# Designing a minibinder against a fungal AMP-binding enzyme domain

Our target was an AMP-binding enzyme C-terminal domain-containing protein from the fungal family Physalacriaceae, possibly just one domain of the full protein.

Target sequence: MNTFDPDRAKLSEEVETIIYTHPGQYVREVVVAGVSAGTSRNRHEKLLRAWIVLSKAGEKAGDPAVVDALRRWTERNLVKSKWLHGGIEVVGEFPESSNGKTLRRVLVDDYERRVGVFLKGKL

We began with a helical minibinder of 69 residues: SPIRLNMAIFYSYLKAKNAREAGERAQEIVDRDGEFSEETAREIVRLLRENFGASEDIAFLIVAELAAQ

Co-folded model of the target and the binder:
Amino acid sequence: MNTFDPDRAKLSEEVETIIYTHPGQYVREVVVAGVSAGTSRNRHEKLLRAWIVLSKAGEKAGDPAVVDALRRWTERNLVKSKWLHGGIEVVGEFPESSNGKTLRRVLVDDYERRVGVFLKGKL
Amino acid sequence: SPIRLNMAIFYSYLKAKNAREAGERAQEIVDRDGEFSEETAREIVRLLRENFGASEDIAFLIVAELAAQ
């Protein structure tokens, strides 16, 4: 269970709303969360990352076009500190609890494990 | 079956023109090598840093995601 942080929850919700409301309606579901990634000397830094499940319109447009459109949209509508420097990932479905709640921590942990394994292999 | 890189990974970190060009060049490297080996990954990191101005951190994030796709 993630520790609740109302400022982080508000930031994630703000960015999620911007993504969700793109006029192209490419997004069926979105999660925005901070990830620890890269070889930064300050490992306390978090990068905002988005995970999206495509709508039918998004599927028709294709992953690269949607990702590019959403990155540009967020950069147009948000101040630079709220940009998605941790990237945007298209997923088929979100991990869910037995009662249907999206498990945001699973998305974050999976990404951090994938990236961390590769970066450690490069040390 | 040939390895097809997920081009969306490039677009999530790079402006569209750079993402398209970097993705095309990276795919050519993978096609030439026939696999996504450690040497393939290093060459793509070098490509991103030297030809597309990516920071080392960004280049490694892109390649980490490509390797894990």
């Amino acid at each position: 269970m993630n520790t609740f942080d109302p400022d982080r929850a508000k930031l994630s919700e703000e960015v999620e709303t911007i993504i969700y409301t793109h006029p192209g309606q490419y997004v069926r579901e979105v999660v925005v969360a901070g990830v620890s990634a890269g070889t930064s000397r300050n490992r306390h830094e978090k990068l905002l990352r988005a995970w999206i499940v495509l709508s039918k319109a998004g599927e028709k447009a294709g992953d690269p076009a949607v990702v590019d459109a959403l990155r540009r949209w967020t950069e147009r509508n948000l101040v630079k500190s709220k940009w998605l420097h941790g990237g945007i990932e298209v997923v088929g479905e979100f991990p869910e609890s037995s009662n249907g709640k999206t498990l945001r921590r699973v998305l974050v942990d999976d990404y951090e494990r994938r990236v961390g394994v590769f970066l450690k292999g490069k040390l | 079956s040939p390895i097809r890189l997920n081009m969306a990974i490039f677009y999530s970190y790079l402006k569209a023109k750079n993402a398209r060009e970097a993705g095309e060049r990276a795919q050519e490297i993978v096609d030439r090598d026939g696999e996504f080996s450690e040497e393939t990954a290093r060459e793509i990191v070098r490509l991103l840093r030297e030809n597309f101005g990516a920071s080392e951190d960004i280049a490694f994030l892109i390649v980490a995601e490509l390797a894990a796709q």

The site included two helical stretches of the target, one carrying P64, V67, D68 and R71, the other Y111, R114, V115, F118 and L119. It also took in the strand residues R49 and I88 and a loop through G86 and G87. Binder helix 1 faced the first stretch and the loop, while helix 4 faced the second.

All structures and changes in binding were computed, and none was checked by experiment. Each variant was built on the best design so far, which we'll call the baseline, and compared with it.

## A8G/S12F

With A8G/S12F, the modelled interface deteriorated sharply. Both positions lay in binder helix 1, where A8 had rested against target D63, P64 and V67, and S12 against G87 and I88. The variant could not be placed reliably. Glycine may have loosened the helix, or phenylalanine crowded the target's backbone.

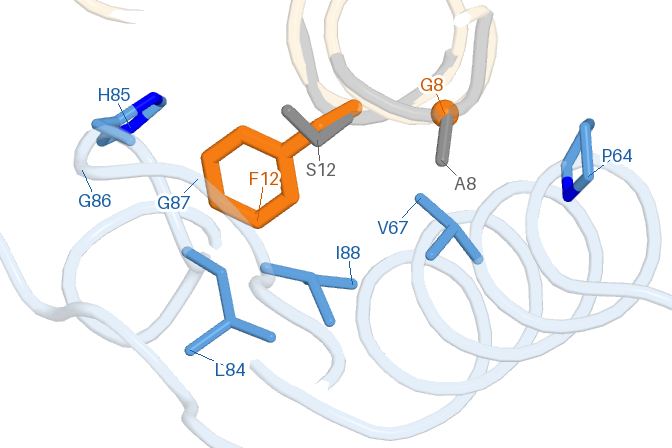
A8G/S12F is overlaid on the earlier pose near target P64, V67, G87 and I88, with old side chains gray, new ones orange and target residues blue. Each close-up shows one of several predicted models, with close polar atoms joined by dashes; only those that persist from model to model count as bonds in the text.

## A64P/A67Y

The calculation strongly disfavored A64P/A67Y. In binder helix 4, A64 had nestled against target V115 and F118, while A67 only grazed F118. No dependable binding mode emerged. Proline interrupts a helix's hydrogen bonding, a plausible cause, although the bulky tyrosine could also have interfered.

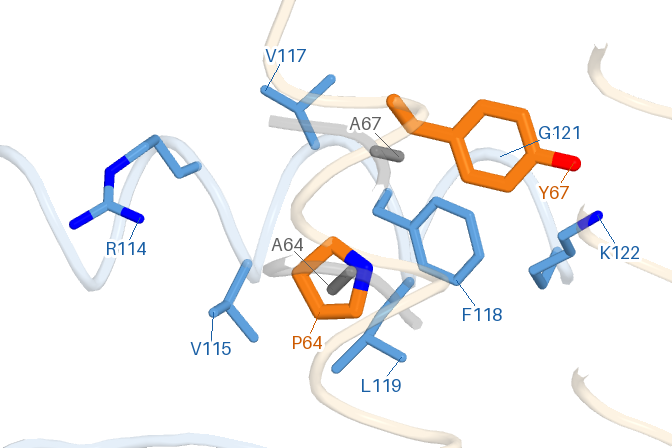
A64P/A67Y is overlaid on the earlier pose near target V115, F118 and L119.

## L14E/V63M

L14E/V63M ranked far lower than the baseline. Binder L14, in the loop after helix 1, had brushed target R71, and V63 in helix 4 had leaned on F118. Glutamate near arginine and methionine near an aromatic ring both sound reasonable, but the variant's position was too uncertain to explain the result.

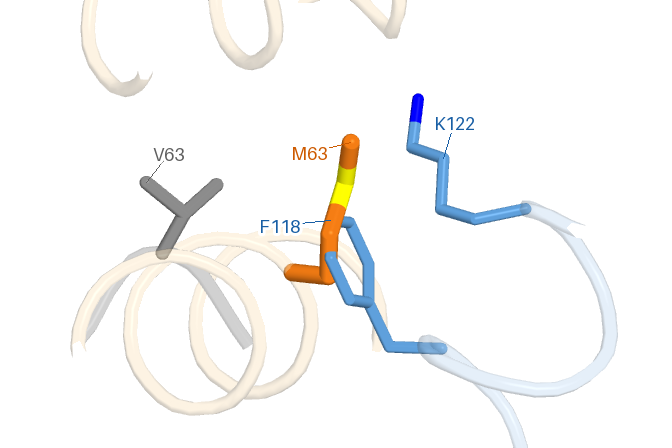
V63M is overlaid on the earlier pose beside target F118 and K122.

## A16Y/E38K

A16Y/E38K was expected to reduce affinity. In binder helix 2, A16 had lightly touched target D68 and R71, whereas tyrosine lay against D68 alone. In helix 3, K38 came closer to target K122 than E38 had, pairing like charges, which may have been costly. Binder F60 also exchanged target F118 for L123, and A64 gained L119.

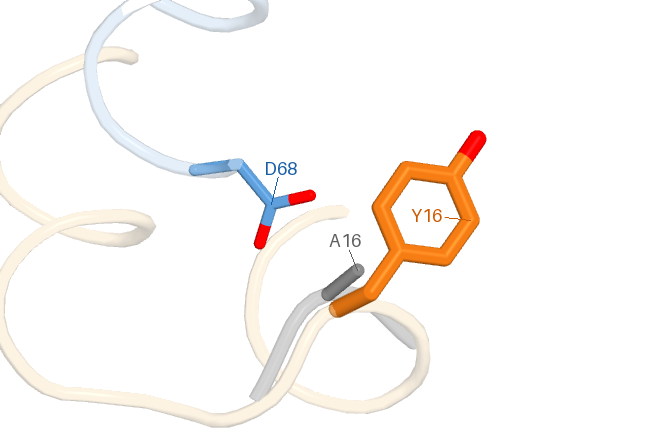
A16Y is shown with target D68.

## E38D/E65Q

For E38D/E65Q, the modelled interaction became much weaker. Binder D38 gained a salt bridge to target K122. In helix 4, however, Q65 kept contact with target Y111 but offered R49 only a hydrogen bond where E65 had formed a salt bridge. Binder S12 also lost target I88, and F60 lost F118. The charge pair with R49 may have been worth more than the new one.

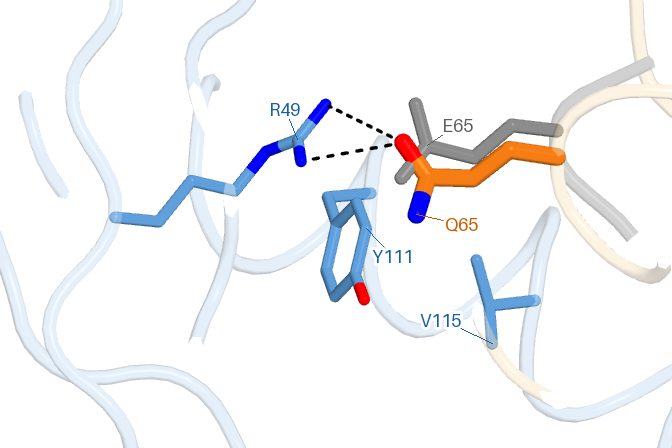
E65Q is shown among target R49, Y111 and V115.

## Y11K/A16P

Y11K/A16P fell far down the ranking. Y11 in binder helix 1 had lain against target P64 and D68, with a backbone-mediated hydrogen bond to R71. Lysine kept the side-chain contact but not that bond, and P16 met target R72. Binder E38 moved against target K122, while F60 left F118. Losing the broad ring or stiffening the backbone could each have hurt.

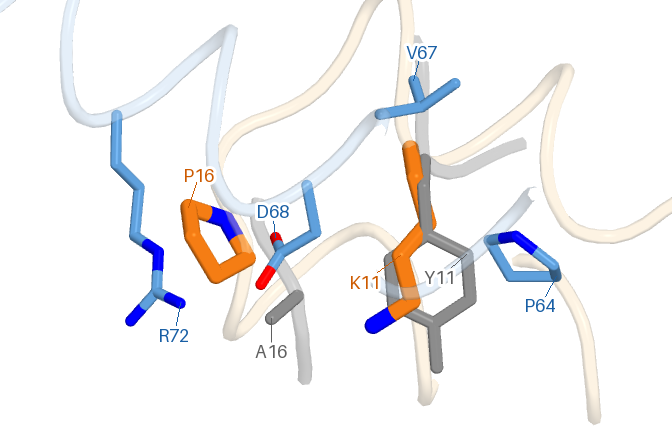
Y11K/A16P is shown with target P64, V67, D68 and R72.

## A8V/E38Q

The calculation disfavored A8V/E38Q. Binder V8 touched the same target residues as alanine, D63, P64 and V67, while Q38 merely skimmed G121 and K122. Binder A16 gained a backbone-mediated hydrogen bond to target D68, but Y11 lost D68 and its bond to R71, and F60 lost F118. Branched valine may have nudged helix 1 out of place.

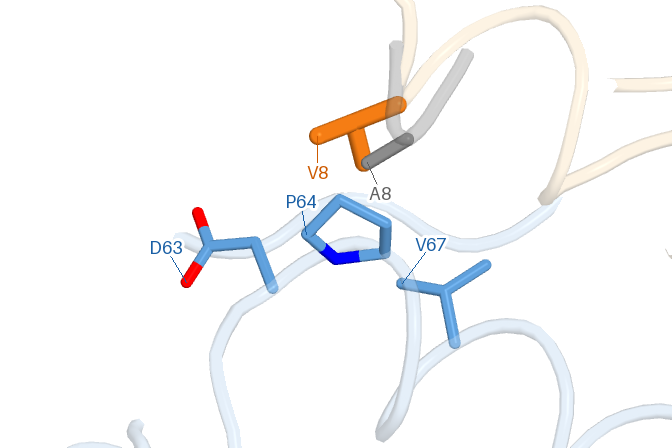
A8V is shown against target D63, P64 and V67.

## K15E/A64W

K15E/A64W was predicted to reduce affinity greatly. The binder's loop residue K15 had hardly reached target R71, whereas glutamate formed a salt bridge with K80 and contacted W83. W64 kept target F118 but lost V115, while binder V63 lost F118 and A68 lost R114. The large indole may have propped helix 4 away from the target.

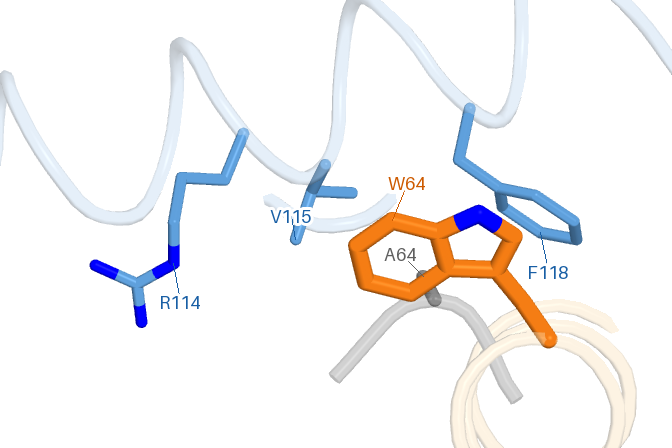
A64W is shown beside target R114, V115 and F118.

## S12I/F60I

The modelled interface deteriorated badly with S12I/F60I. Binder S12 had fitted against target G87 and I88, and F60 in helix 4 against F118 and L119. The variant had no trustworthy placement. Isoleucine branches close to the backbone, which might have been awkward at either position.

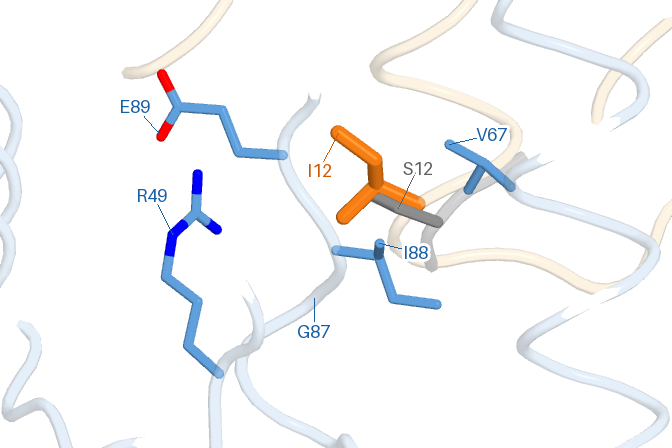
S12I is shown near target V67, G87 and I88.

## Y11L/K15M

Y11L/K15M ranked far below the baseline. It replaced the binder's ring against target P64 and D68, along with the lysine at the edge of R71, and the new contacts could not be established. Like lysine earlier, leucine may have been a poor substitute for tyrosine's flat surface, though the methionine could have contributed.

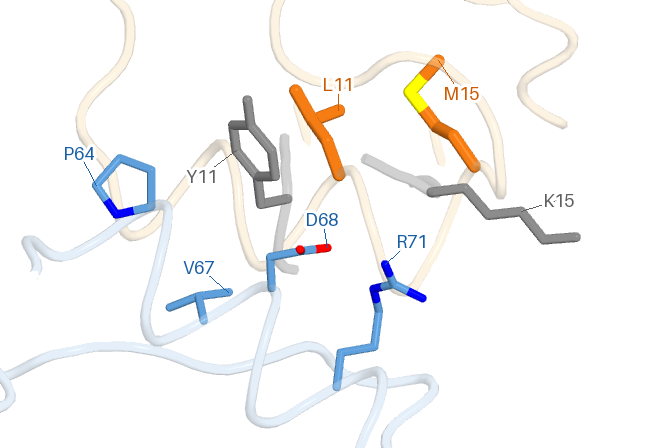
Y11L/K15M is overlaid on the earlier pose near target P64, D68 and R71.

## A8G/F60V

A8G/F60V made the modelled interaction much weaker. Binder G8 left target D63 and only grazed P64 and V67, while V60 scarcely reached F118 and L119. Both substitutions shortened side chains, probably leaving gaps under helices 1 and 4 together.

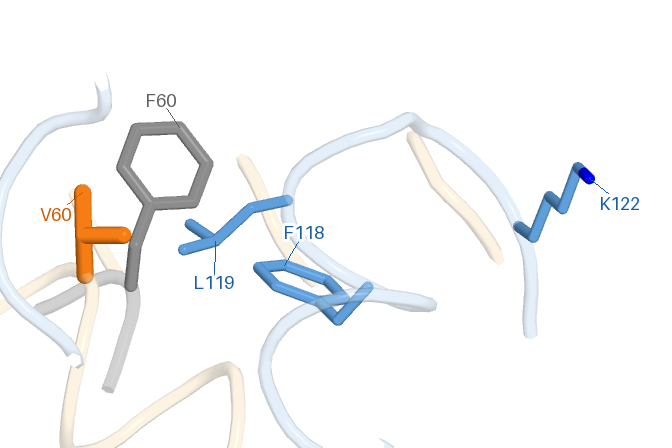
F60V is shown with target F118, L119 and K122.

## A8Q/Y11K

A8Q/Y11K was heavily disfavored by the calculation. Of alanine's target partners, binder Q8 kept only P64, and K11 just brushed P64, V67 and R71. Binder S12 traded its snug fit on target G87 and I88 for backbone-mediated hydrogen bonds to R71 and I88. Binder Y13 lost its bond to target G86, while K15 gained a salt bridge to E75. The new polar contacts apparently could not repay the looser fit of helix 1.

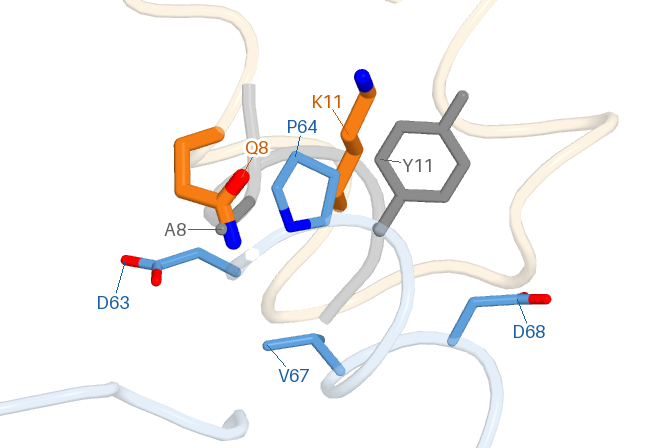
A8Q/Y11K is shown with target D63, P64, V67 and D68.

## Y13D/A64L

A large loss of affinity was predicted for Y13D/A64L. Y13 in binder helix 1 had covered target G86 and G87, hydrogen bonding to R49, Y111 and the G86 backbone. The variant found no convincing position. Aspartate probably lacked tyrosine's reach and surface, and leucine may have overfilled the space beside target V115 and F118.

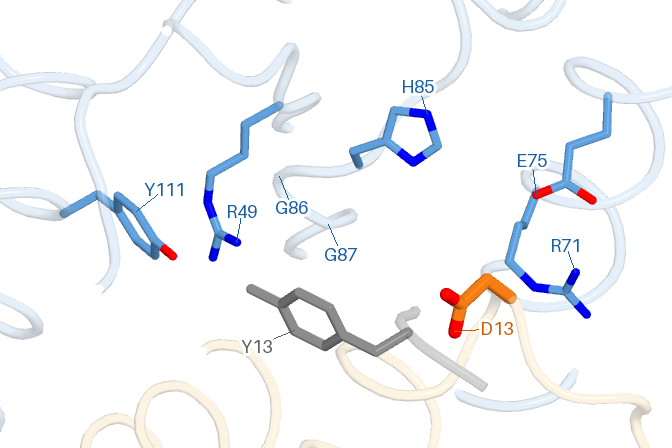
Y13D is overlaid on the earlier pose near target R49, G86, G87 and Y111.

## S1P/F60L

With S1P/F60L, the modelled interface improved. The binder's first residue made no lasting target contact as serine or proline. L60 touched target L123, where phenylalanine had met F118 and L119. Leucine suits helices and, unlike the isoleucine and valine tried here, branches away from the backbone, so it may have fitted more easily. The contacts alone did not explain the gain, and proline could have contributed. Both substitutions entered the baseline.

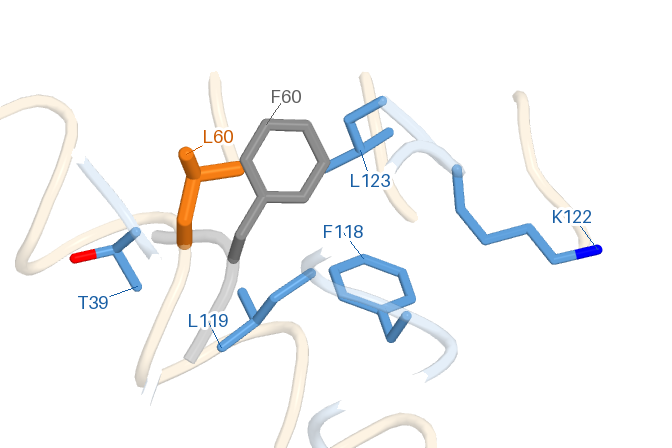
F60L is shown among target T39, F118, L119 and L123.

## Y13S/V63T

Against this new baseline, Y13S/V63T ranked far lower. Binder Y13 had still covered target G86 and G87 and bonded to the G86 backbone, while V63 met F118. No reliable complex was obtained. Serine removed the ring, and threonine put a hydroxyl into a nonpolar contact, so either could have been responsible.

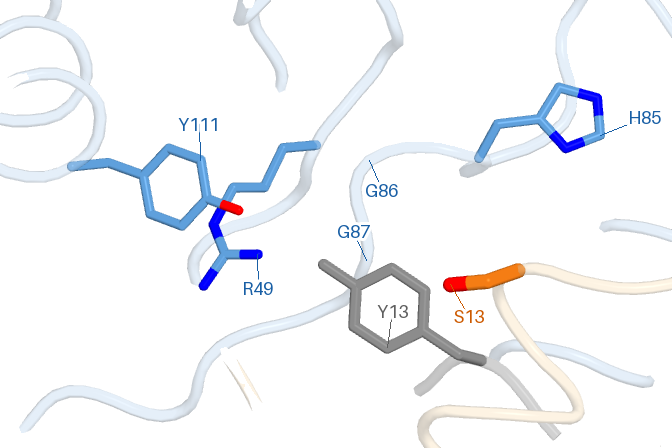
Y13S is shown near target R49, G86, G87 and Y111.

## S12A/L60E

The modelled interaction weakened greatly with S12A/L60E. Binder S12 had touched target G87 and hydrogen bonded to the I88 backbone, and L60 had touched L123. Neither replacement kept a stable contact, and the binder shifted on the target. The missing hydroxyl, or a charge in nonpolar surroundings, might have dislodged it.

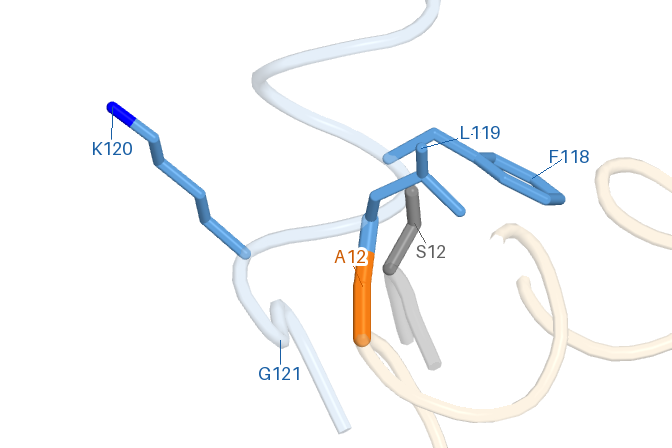
S12A is shown with the earlier binder overlaid on the new pose, with target F118, L119, K120 and G121 drawn.

## K15S/A16S

K15S/A16S was expected to enhance affinity. Binder S15 only skimmed target R71, as lysine had. S16, however, hydrogen bonded to target D68, R71 and R72, where alanine had made only glancing contact, and binder M7 gained contact with P64. A small hydroxyl that both donates and accepts hydrogen bonds plausibly suited this charged patch better than tyrosine or proline, although the two serines were never tried separately. Both were kept.

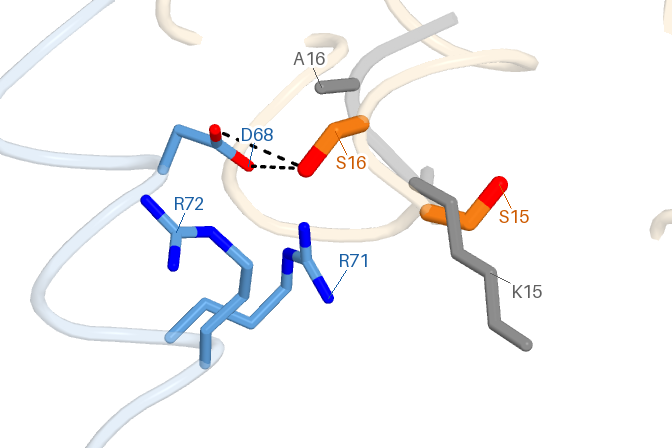
K15S/A16S is shown with target D68, R71 and R72.

## The final design

The best design carried S1P/K15S/A16S/F60L. It ranked far higher than the start, and its interface was predicted with confidence.

Final sequence: PPIRLNMAIFYSYLSSKNAREAGERAQEIVDRDGEFSEETAREIVRLLRENFGASEDIALLIVAELAAQ

In this model, binder L60 lay against target T39, so its partner varied between models. Nearby, binder L61 met target A37 and T39, and D57 formed a hydrogen bond to T39 and a salt bridge to R43.

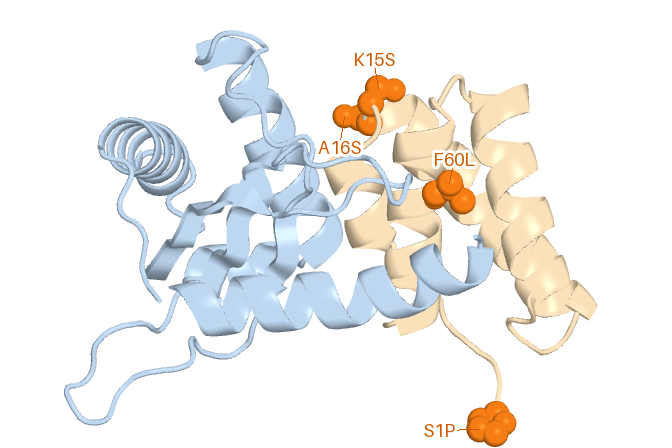
The final complex shows the target in pale blue and the binder in pale orange, with side chains that differ from the start as orange spheres.

## What this target wants

Because substitutions came in pairs, preferences at single positions remained inferences. In binder helix 1, the predictions favored alanine at 8 against target D63 and V67, and serine at 12 against G87 and I88. They favored tyrosines on either side of that serine, Y11 over target P64 and D68, and Y13 over G86 and G87. Just beyond, they favored serines at 15 and 16, the latter bonding to target D68, R71 and R72.

In binder helix 4, they favored leucine at 60, compact nonpolar V63 and A64 against the target's F118 patch, and glutamate at 65 paired with target R49.

The predictions argued against added bulk at binder positions 8, 12 and 64, glycine at 8, proline at 16 or 64, and replacing either tyrosine. They also disfavored a short, beta-branched or charged side chain at 60. New salt bridges elsewhere did not rescue variants that disturbed the central fit.